# Recognition of an archaeal HEPN domain-containing protein by an antibody Fv

The target, a HEPN domain-containing protein from Archaea: MDWKNCIQKRIAKEIQVDPNLKKALLMASQKKKDTNRLIPLNDTTASTKICIIYDALREILEATAVIKGYKIYNNECYTSFLKEILKESSWGDQFDSIRIIRNDLNYYGKDITANEAKTILQRMEELEEKIKKKYL

The starting Fv: VH: EVQLVESGGGLVQPGGSLRLSCAASGFTDSYYVIHWVRQAPGKGLEWVAYIDTYEGETSYADSVKGRFTISADTSKNTAYLQMNSLRAEDTAVYYCARGKVYGPLDYWGQGTLVTVSS VL: DIQMTQSPSSLSASVGDRVTITCRASQSFMIFLAWYQQKPGKAPKLLIYSASKLQSGVPSRFSGSRSGTDFTLTISSLQPEDFATYYCQQYFFSSDQYTFGQGTKVEIK

In silico complex, binder last:
């Protein structure tokens, strides 16, 4: 879904810039990352760790949108926010692949291994750090 | 119209070098990822390399590591495959293709033939 | 390394037949599998991505499915223009895994 449709369908909207919400989202994201470090990675924990780190990444994106004056209500619109508002086409494609994995966890989750999750978790962390460093 | 056009194929002796070009036109978006995929006569498809034209990240198939180098010039919308130390088994049609980061190959060029023979 | 094994290597079928091609992966890589069609002398064309999603402009008689490490391409009613070689490709999140299957040649009787 392109950004124009996100705004038109009210799945994203313009808001007043909110630095306090940005700060709260950064703290929430860090708490999720800290929690994830307490959980060892194995075949049982793999899908849960992906979900936790996905939420931490989404909170970084939400913080970035808030300081740019946007509220985003649907994960597909974070892809178009990255590509069209931030002009980060590569990071938008990376996030879109991560979003598909997260959405498919019910279908995929029983078969995901620790080794598969390790790669996904590493890519999610790398993307998060790049976004945070450049925009936050 | 979206197009990918390969060039630079030809006949080369074993141990020689050749540079392939992949010129992109008609895309409304920035480059995503450019791949090279080759096909030996009568054989299947073999992935060779990719470059992320935004971040500059590259990857190579084991069969070409150390001999081939992929690069891009985003100001010219062109990717390159520098092929050194060519061997007879490198004889193939070389396609360039476009995909998203971690995506399938949704656009393909027509291919350019590389023949490595004495 | 993830290896992709297609079966059968070739098949012959009549117009209107249901055709099934299988691609088996050596290990699990989620849904990141594509199917391509290649006609003689032409570049490959993307048919299916994410195991089951139809690329824009591809006829609805093509479908894809996944069961564990087994992926299936189905042509529900074979047409004369479906004479081609079909390839599966894994494009998992790992940056060095873009492996193709060996191909399946579909011949029309």
């Amino acid at each position: 879904m392109d950004w124009k449709n996100c705004i038109q369908k009210r799945i994203a909207k313009e808001i007043q810039v909110d630095p306090n919400l940005k700060k709260a989202l950064l703290m929430a994201s860090q708490k999720k990352k800290d929690t994830n470090r307490l959980i060892p990675l194995n075949d049982t924990t793999a899908s849960t760790k992906i979900c936790i780190i996905y939420d931490a990444l989404r909170e970084i994106l939400e913080a970035t949108a808030v300081i740019k004056g946007y509220k985003i209500y649907n994960n597909e619109c974070y892809t178009s926010f990255l590509k069209e508002i931030l002009k980060e086409s590569s990071w938008g494609d990376q996030f879109d692949s991560i979003r598909i994995i997260r959405n498919d966890l019910n279908y995929y989750g029983k078969d995901i291994t620790a080794n598969e999750a390790k790669t996904i978790l590493q890519r999610m962390e790398e993307l998060e750090e790049k976004i945070k460093k450049k925009y936050l | 119209e979206v197009q990918l056009v390969e060039s630079g194929g030809g006949l080369v002796q074993p141990g020689g070098s050749l540079r392939l070009s992949c010129a992109a036109s008609g895309f409304t978006d920035s480059y995503y990822v450019i791949h090279w995929v080759r096909q030996a006569p009568g054989k299947g498809l073999e992935w060779v390399a990719y470059i992320d034209t935004y971040e500059g990240e590259t990857s190579y198939a084991d069969s070409v590591k150390g001999r081939f180098t992929i690069s891009a010039d985003t100001s010219k919308n062109t990717a390159y495959l520098q092929m050194n130390s060519l061997r007879a088994e490198d004889t193939a049609v070389y396609y360039c293709a476009r995909g998203k980061v971690y995506g399938p190959l949704d656009y393909w060029g027509q291919g350019t033939l590389v023949t490595v023979s004495s | 390394d993830i290896q992709m094994t297609q079966s059968p290597s070739s098949l012959s079928a009549s117009v209107g037949d249901r055709v099934t091609i299988t691609c088996r992966a050596s290990q699990s890589f989620m849904i990141f599998l594509a199917w391509y069609q290649q006609k003689p002398g032409k570049a490959p064309k993307l048919l299916i991505y994410s195991a089951s999603k139809l690329q824009s402009g591809v006829p609805s008689r093509f479908s894809g499915s996944r069961s564990g490490t087994d992926f299936t391409l189905t042509i529900s009613s074979l047409q004369p223009e479906d004479f081609a070689t079909y390839y599966c490709q894994q494009y998992f999140f790992s940056s060095d895994q873009y492996t193709f299957g060996q191909g399946t040649k579909v011949e029309i009787k």

All structures and binding effects described here were computed, and however reasonable they seem, none was measured. Numbering is sequential along each chain and follows no antibody scheme. Antibody residues are marked heavy-chain or light-chain, and unmarked residues belong to the target.

The site was largely helical. At one polar edge, heavy-chain Y54 hydrogen-bonded to E88, while heavy-chain E55 and E57 formed salt bridges with K130 and R123, respectively. In the middle, heavy-chain Y102 and light-chain F93 lay against S97, and CDR-L1 covered I100 and I101. At the other edge, light-chain R66 reached Y108 and D111. Each design was made from, and compared with, the best one so far, called the template.

## CDR-H2 and the aromatic centre

The first design combined heavy-chain E55D/Y102T with light-chain M30V/F93Y and was far less likely to bind, by the model. In the template, heavy-chain E55 had engaged W91 and K130, and heavy-chain Y102 had rested on Q94 and S97 while hydrogen-bonding to R123. Light-chain M30 had touched I101, and light-chain F93 had met S97, I120 and R123. No reliable arrangement of the new complex emerged, leaving the cause unresolved.

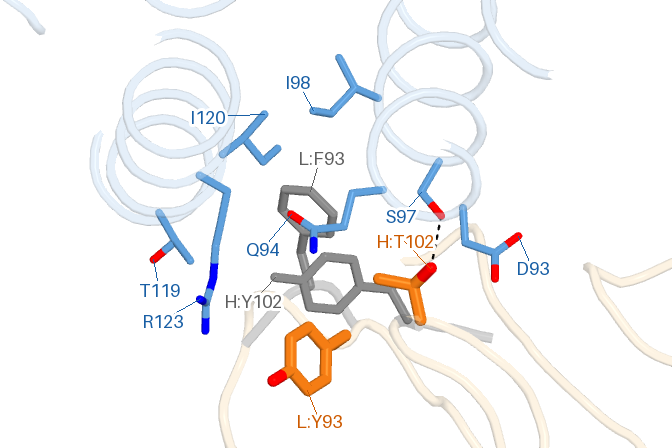
Light-chain F93Y and heavy-chain Y102T near Q94, S97, I120 and R123, with old side chains gray, new ones orange and target residues blue. Each close-up shows one of several predicted models, with close polar atoms joined by dashes; only those that persist from model to model count as bonds in the text.

Light-chain F93D/S94E was predicted to be very harmful. It put carboxylates in place of the ring on S97, I120 and R123 and a serine that grazed T119. The new contacts were uncertain, but nearby R123 probably could not repay the cost of bringing charge against I120.

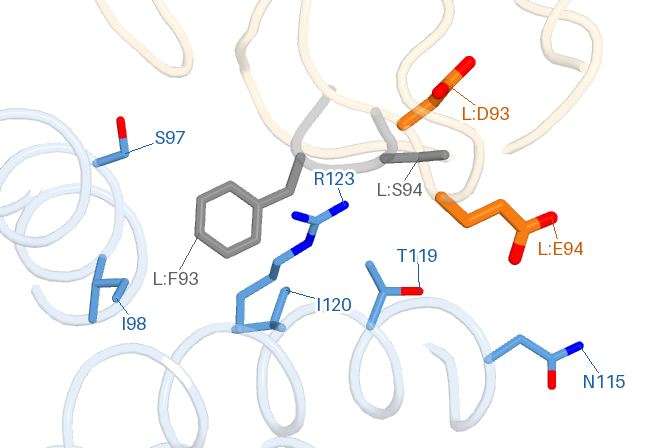
Light-chain F93D/S94E laid onto the template's pose, beside S97, T119, I120 and R123.

Heavy-chain E55D with light-chain Q97V made binding less likely, by the model. The glutamine had made no lasting target contact, whereas the glutamate had reached W91 and K130. Aspartate keeps the charge but is one methylene shorter, so reach may have mattered, although the design could not be placed with confidence.

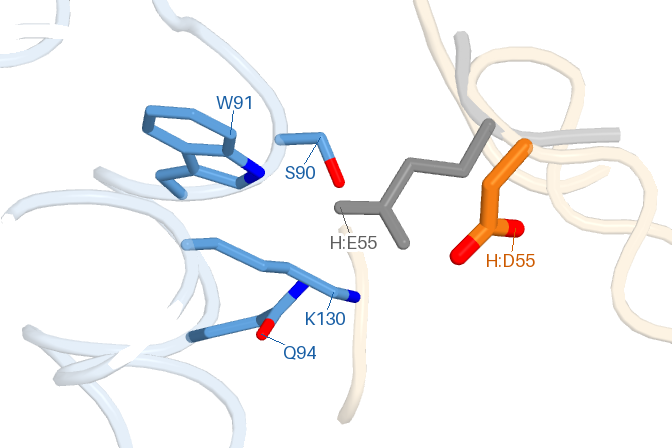
Heavy-chain E55D with S90, W91, Q94 and K130.

Pairing heavy-chain Y102L with light-chain S28T was predicted to be harmful. The serine had only brushed D111 and E116. Leucine could supply neither the tyrosine's flat face over Q94 and S97 nor its hydrogen bond to R123, a plausible cost that no dependable structure was available to confirm.

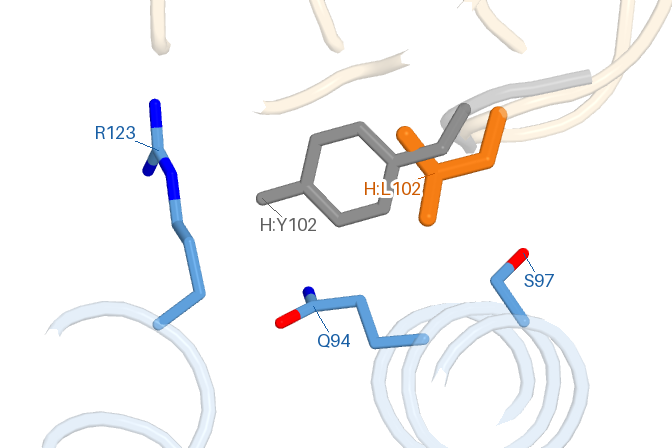
Heavy-chain Y102L beside Q94, S97 and R123.

A design carrying heavy-chain E55S and light-chain S28H/M30V/F93Y was less likely to bind, by the model. It removed the charge paired with K130, introduced a ring near D111 and E116, shortened the side chain on I101 and added a hydroxyl near I120. Its position on the target was uncertain, and these effects could not be separated.

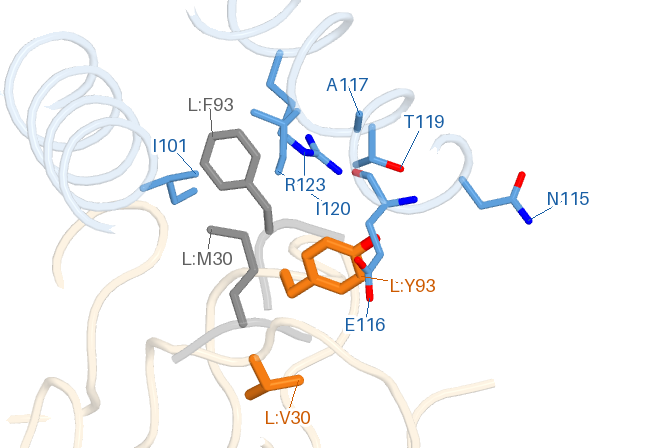
Light-chain M30V/F93Y among I101, E116, I120 and R123.

Heavy-chain E55F/K100H together with light-chain F92K/F93V was predicted to be strongly harmful. The heavy-chain mutations replaced the partners of K130 and D93. The light-chain pair removed a ring that skimmed E116 and I120 and another seated on S97, I120 and R123. Lost charge pairing and packing may both have contributed, but no trustworthy pose was found. The starting Fv remained the template.

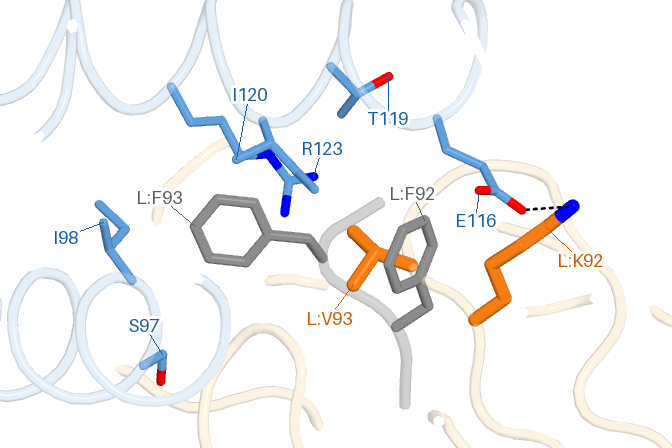
Light-chain F92K/F93V near S97, E116, I120 and R123.

With heavy-chain Y102W and light-chain F92L, the Fv was more likely to bind, by the model. Tryptophan kept the contact with Q94, reached I98 and lay against R123 instead of hydrogen-bonding to it. The leucine made no persistent contact where phenylalanine had skimmed E116 and I120. Elsewhere, heavy-chain Y31 gained a hydrogen bond to D93, and light-chain D96 a salt bridge with R123. A broad indole may suit this mix of aliphatic and arginine surfaces, though neither mutation was tested alone. Both entered the template.

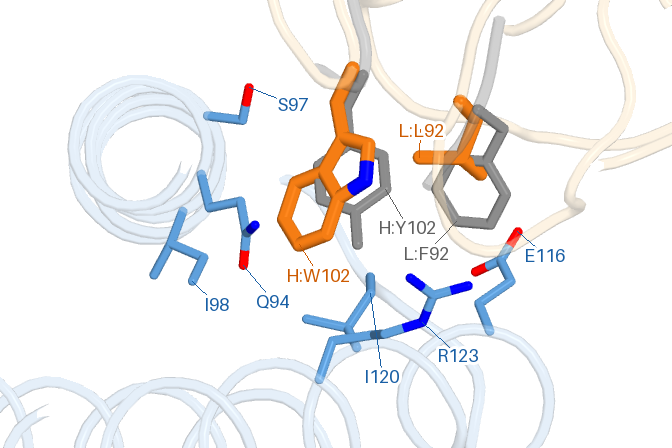
Heavy-chain Y102W and light-chain F92L with Q94, I98, I120 and R123.

## CDR-L1 and the surface from I100 to D111

Heavy-chain W102F with light-chain M30L was predicted to be very harmful. The Fv shifted, and the smaller ring met I101, I120 and R123, leaving the indole's place by Q94 and I98. The methionine had covered I101, L105 and I112, but leucine merely grazed K110. A new backbone hydrogen bond from heavy-chain V101 to S97 apparently did not offset losses that included the bridge from light-chain D96 to R123.

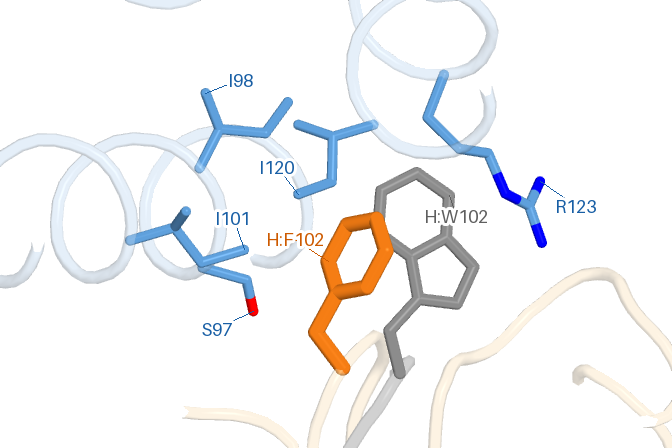
Heavy-chain W102F near I98, I101, I120 and R123, with the template laid onto the new pose.

Light-chain F29V/M30S made the Fv far more likely to bind, by the model. Serine exchanged the methionine's nonpolar contacts for a hydrogen bond to D104, while valine gave up the phenylalanine's faint touch on E116. Light-chain F93 gained packing on I98 and light-chain S94 on I120, and light-chain R66 no longer sat near the like charge of K110. The smaller side chains may together have let the light chain settle better. This design became the template.

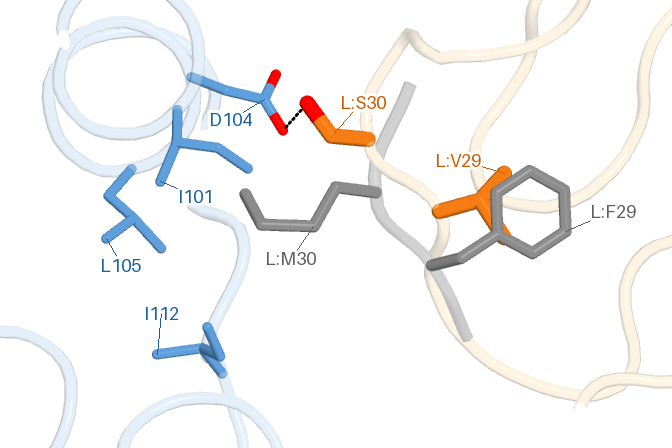
Light-chain F29V/M30S beside I101, D104, L105 and I112.

The combination of heavy-chain D29L and light-chain S28K/I31L/S95T was predicted to be helpful. Where serine had brushed E116, lysine paired with D111, lay along Y108 and hydrogen-bonded to the backbone of Y107, using both its charged tip and its hydrocarbon stem. Light-chain L31 stayed on I100, and the other mutated positions had no steady target contact before or after. Heavy-chain E55 gained hydrogen bonds to S90 and Q94, and the backbone of heavy-chain V101 replaced heavy-chain Y31 in bonding to D93. The lysine offered the clearest explanation, though it was not isolated, and all four mutations were carried forward.

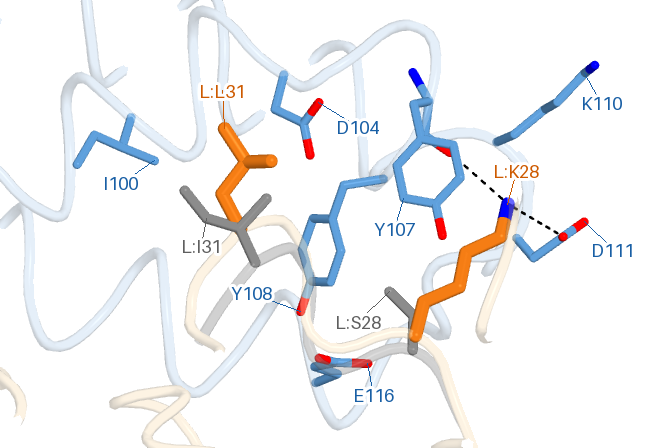
Light-chain S28K/I31L with I100, Y107, Y108 and D111.

## The E88 to D93 edge and the light-chain loops

Heavy-chain Y54F plus light-chain L31R left the Fv much less likely to bind, by the model. The antibody adopted a different pose. The tyrosine had hydrogen-bonded to E88 and rested on S90 and W91, whereas phenylalanine lay by Q122, R123 and E126. Arginine engaged D104 and Y108 in place of the leucine's contact with I100. Either the missing hydroxyl or the added charge could have favored the move.

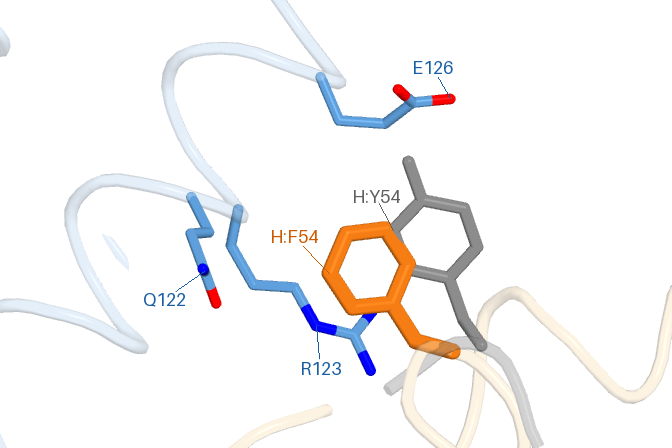
Heavy-chain Y54F near Q122, R123 and E126, with the template laid onto the new pose.

For heavy-chain V101A with light-chain L92N, the predicted effect was severely harmful. Valine had fitted against S90 and D93, and leucine had by then come to rest on Y108. Alanine can still make a backbone hydrogen bond, so lost nonpolar surface was a reasonable suspect, but the new complex was too uncertain to tell.

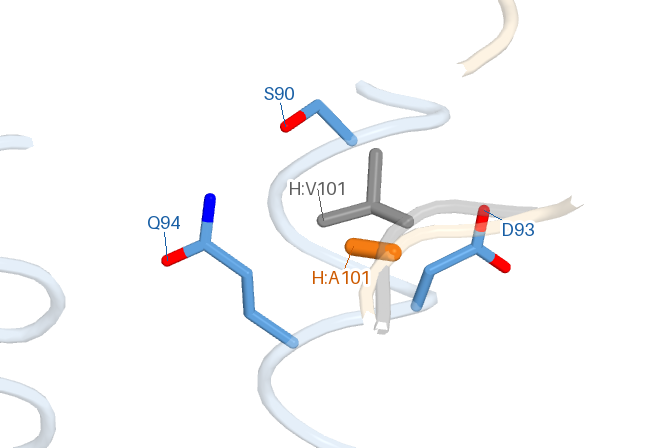
Heavy-chain V101A laid onto the template's pose, beside S90, D93 and Q94.

Light-chain S30K/S94Q made binding far less likely, by the model. Light-chain S30 had bonded to D104 beside Y108, and light-chain S94 had nestled against T119 and I120. Although lysine could in principle pair with D104, the longer side chains may have crowded these close approaches. No convincing pose emerged.

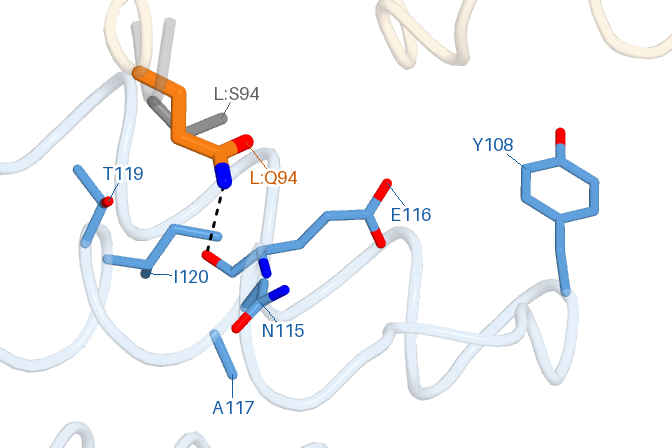
Light-chain S94Q near E116, T119 and I120.

Light-chain K28S/S30Y was predicted to be highly harmful. The restored serine bonded to E116, giving up the lysine's hold on Y107, Y108 and D111. Tyrosine lay among I101, I112, E116 and I120 without the bond to D104. The Fv shifted and heavy-chain E57 lost its bridge to R123, suggesting that the added packing came at the expense of the wider polar network.

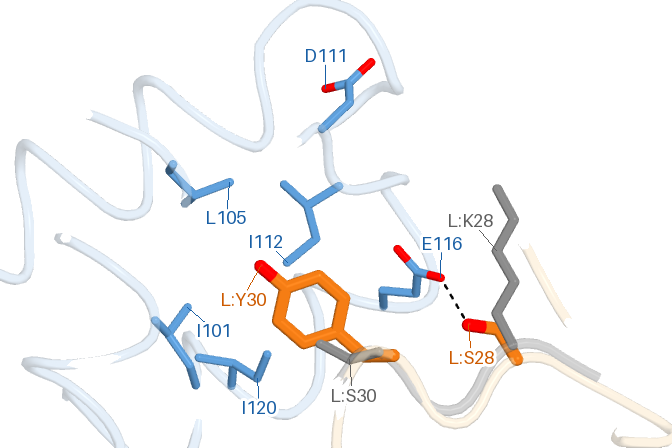
Light-chain K28S/S30Y with I101, D111, I112 and E116, the template being laid onto the new pose.

## The charged flanks and CDR-H3

A design with heavy-chain E55L and light-chain K28H was far less likely to bind, by the model. The salt bridges to K130 and D111 both disappeared. In a different pose, leucine touched T119 and histidine found no stable partner. The original charges had probably helped orient the Fv from opposite edges of the site.

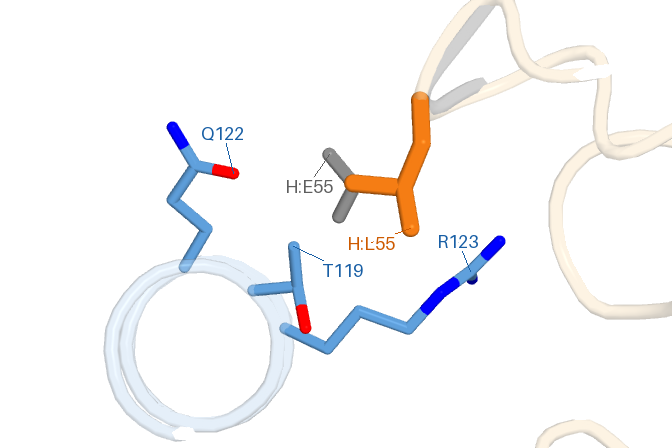
Heavy-chain E55L near T119, Q122 and R123, with the template laid onto the new pose.

Introducing heavy-chain E55Y and light-chain K28Y was predicted to be very harmful. The heavy-chain tyrosine hydrogen-bonded to E88 and W91, while the light-chain tyrosine bonded to D104 and lay against L105, I112 and E116. However, the bridges to K130 and D111 were gone, as were heavy-chain E57's bridge to R123 and heavy-chain Y54's packing on S90 and W91. The new neutral contacts seemed a poor exchange.

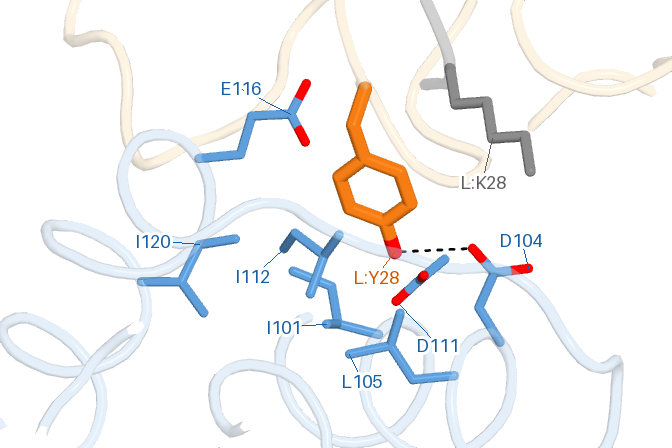
Light-chain K28Y among D104, L105, D111, I112 and E116.

Heavy-chain W102I with light-chain K28S made the Fv much less likely to bind, by the model. The indole had spanned Q94, S97, I98 and R123, and the lysine had held Y107, Y108 and D111. The smaller replacements presumably could not do the same, although their contacts could not be established. The template was kept.

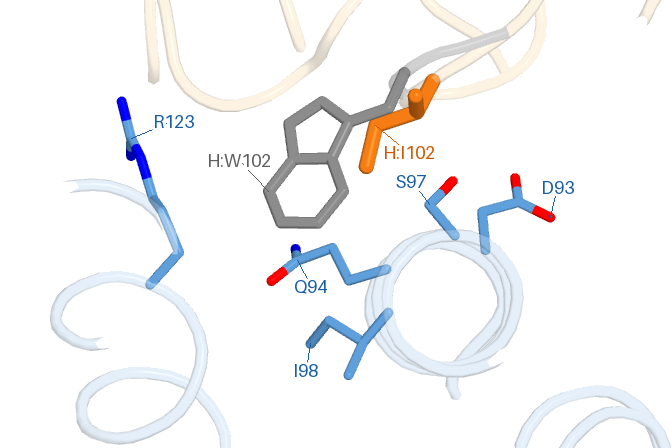
Heavy-chain W102I beside Q94, S97, I98 and R123.

## The whole interface

The best design carried heavy-chain D29L/Y102W and light-chain S28K/F29V/M30S/I31L/F92L/S95T. By the model, it was far more likely to bind than the starting Fv, and its interface was confidently predicted.

Its sequence was: VH: EVQLVESGGGLVQPGGSLRLSCAASGFTLSYYVIHWVRQAPGKGLEWVAYIDTYEGETSYADSVKGRFTISADTSKNTAYLQMNSLRAEDTAVYYCARGKVWGPLDYWGQGTLVTVSS VL: DIQMTQSPSSLSASVGDRVTITCRASQKVSLFLAWYQQKPGKAPKLLIYSASKLQSGVPSRFSGSRSGTDFTLTISSLQPEDFATYYCQQYLFSTDQYTFGQGTKVEIK

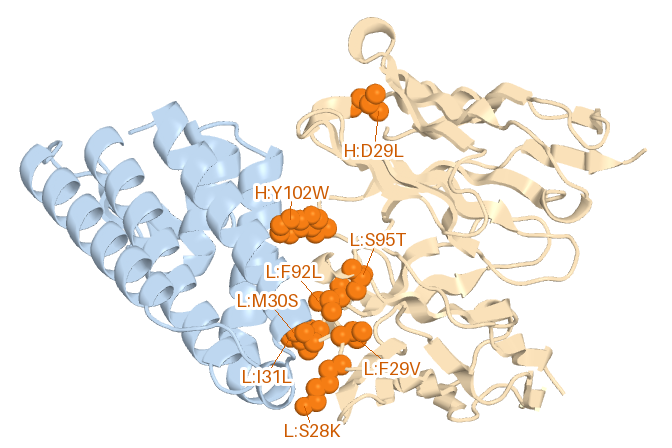
The whole final complex, with the target pale blue, the binder pale orange and side chains that differ from the start as orange spheres.

The predictions favored an aromatic centre between polar anchors. In the centre, they preferred tryptophan at heavy-chain 102 and phenylalanine at light-chain 93, against S97, I98 and R123, with heavy-chain E57 and light-chain D96 pairing with that arginine. At one edge, they favored a long acidic side chain at heavy-chain 55 for W91 and K130, tyrosine at heavy-chain 54 for E88, and valine at heavy-chain 101 for S90 and D93. At the other, they favored lysine at light-chain 28 for D111, a small hydrogen-bonding residue at light-chain 30 for D104, and nonpolar residues at light-chain 31 and 32 over I100 and I101.

Because mutations always came in groups, each preference remained an inference. On that footing, the predictions argued against shrinking the central rings, putting bulky residues at light-chain 30 or 94, and giving up the flanking salt bridges, even in return for new packing.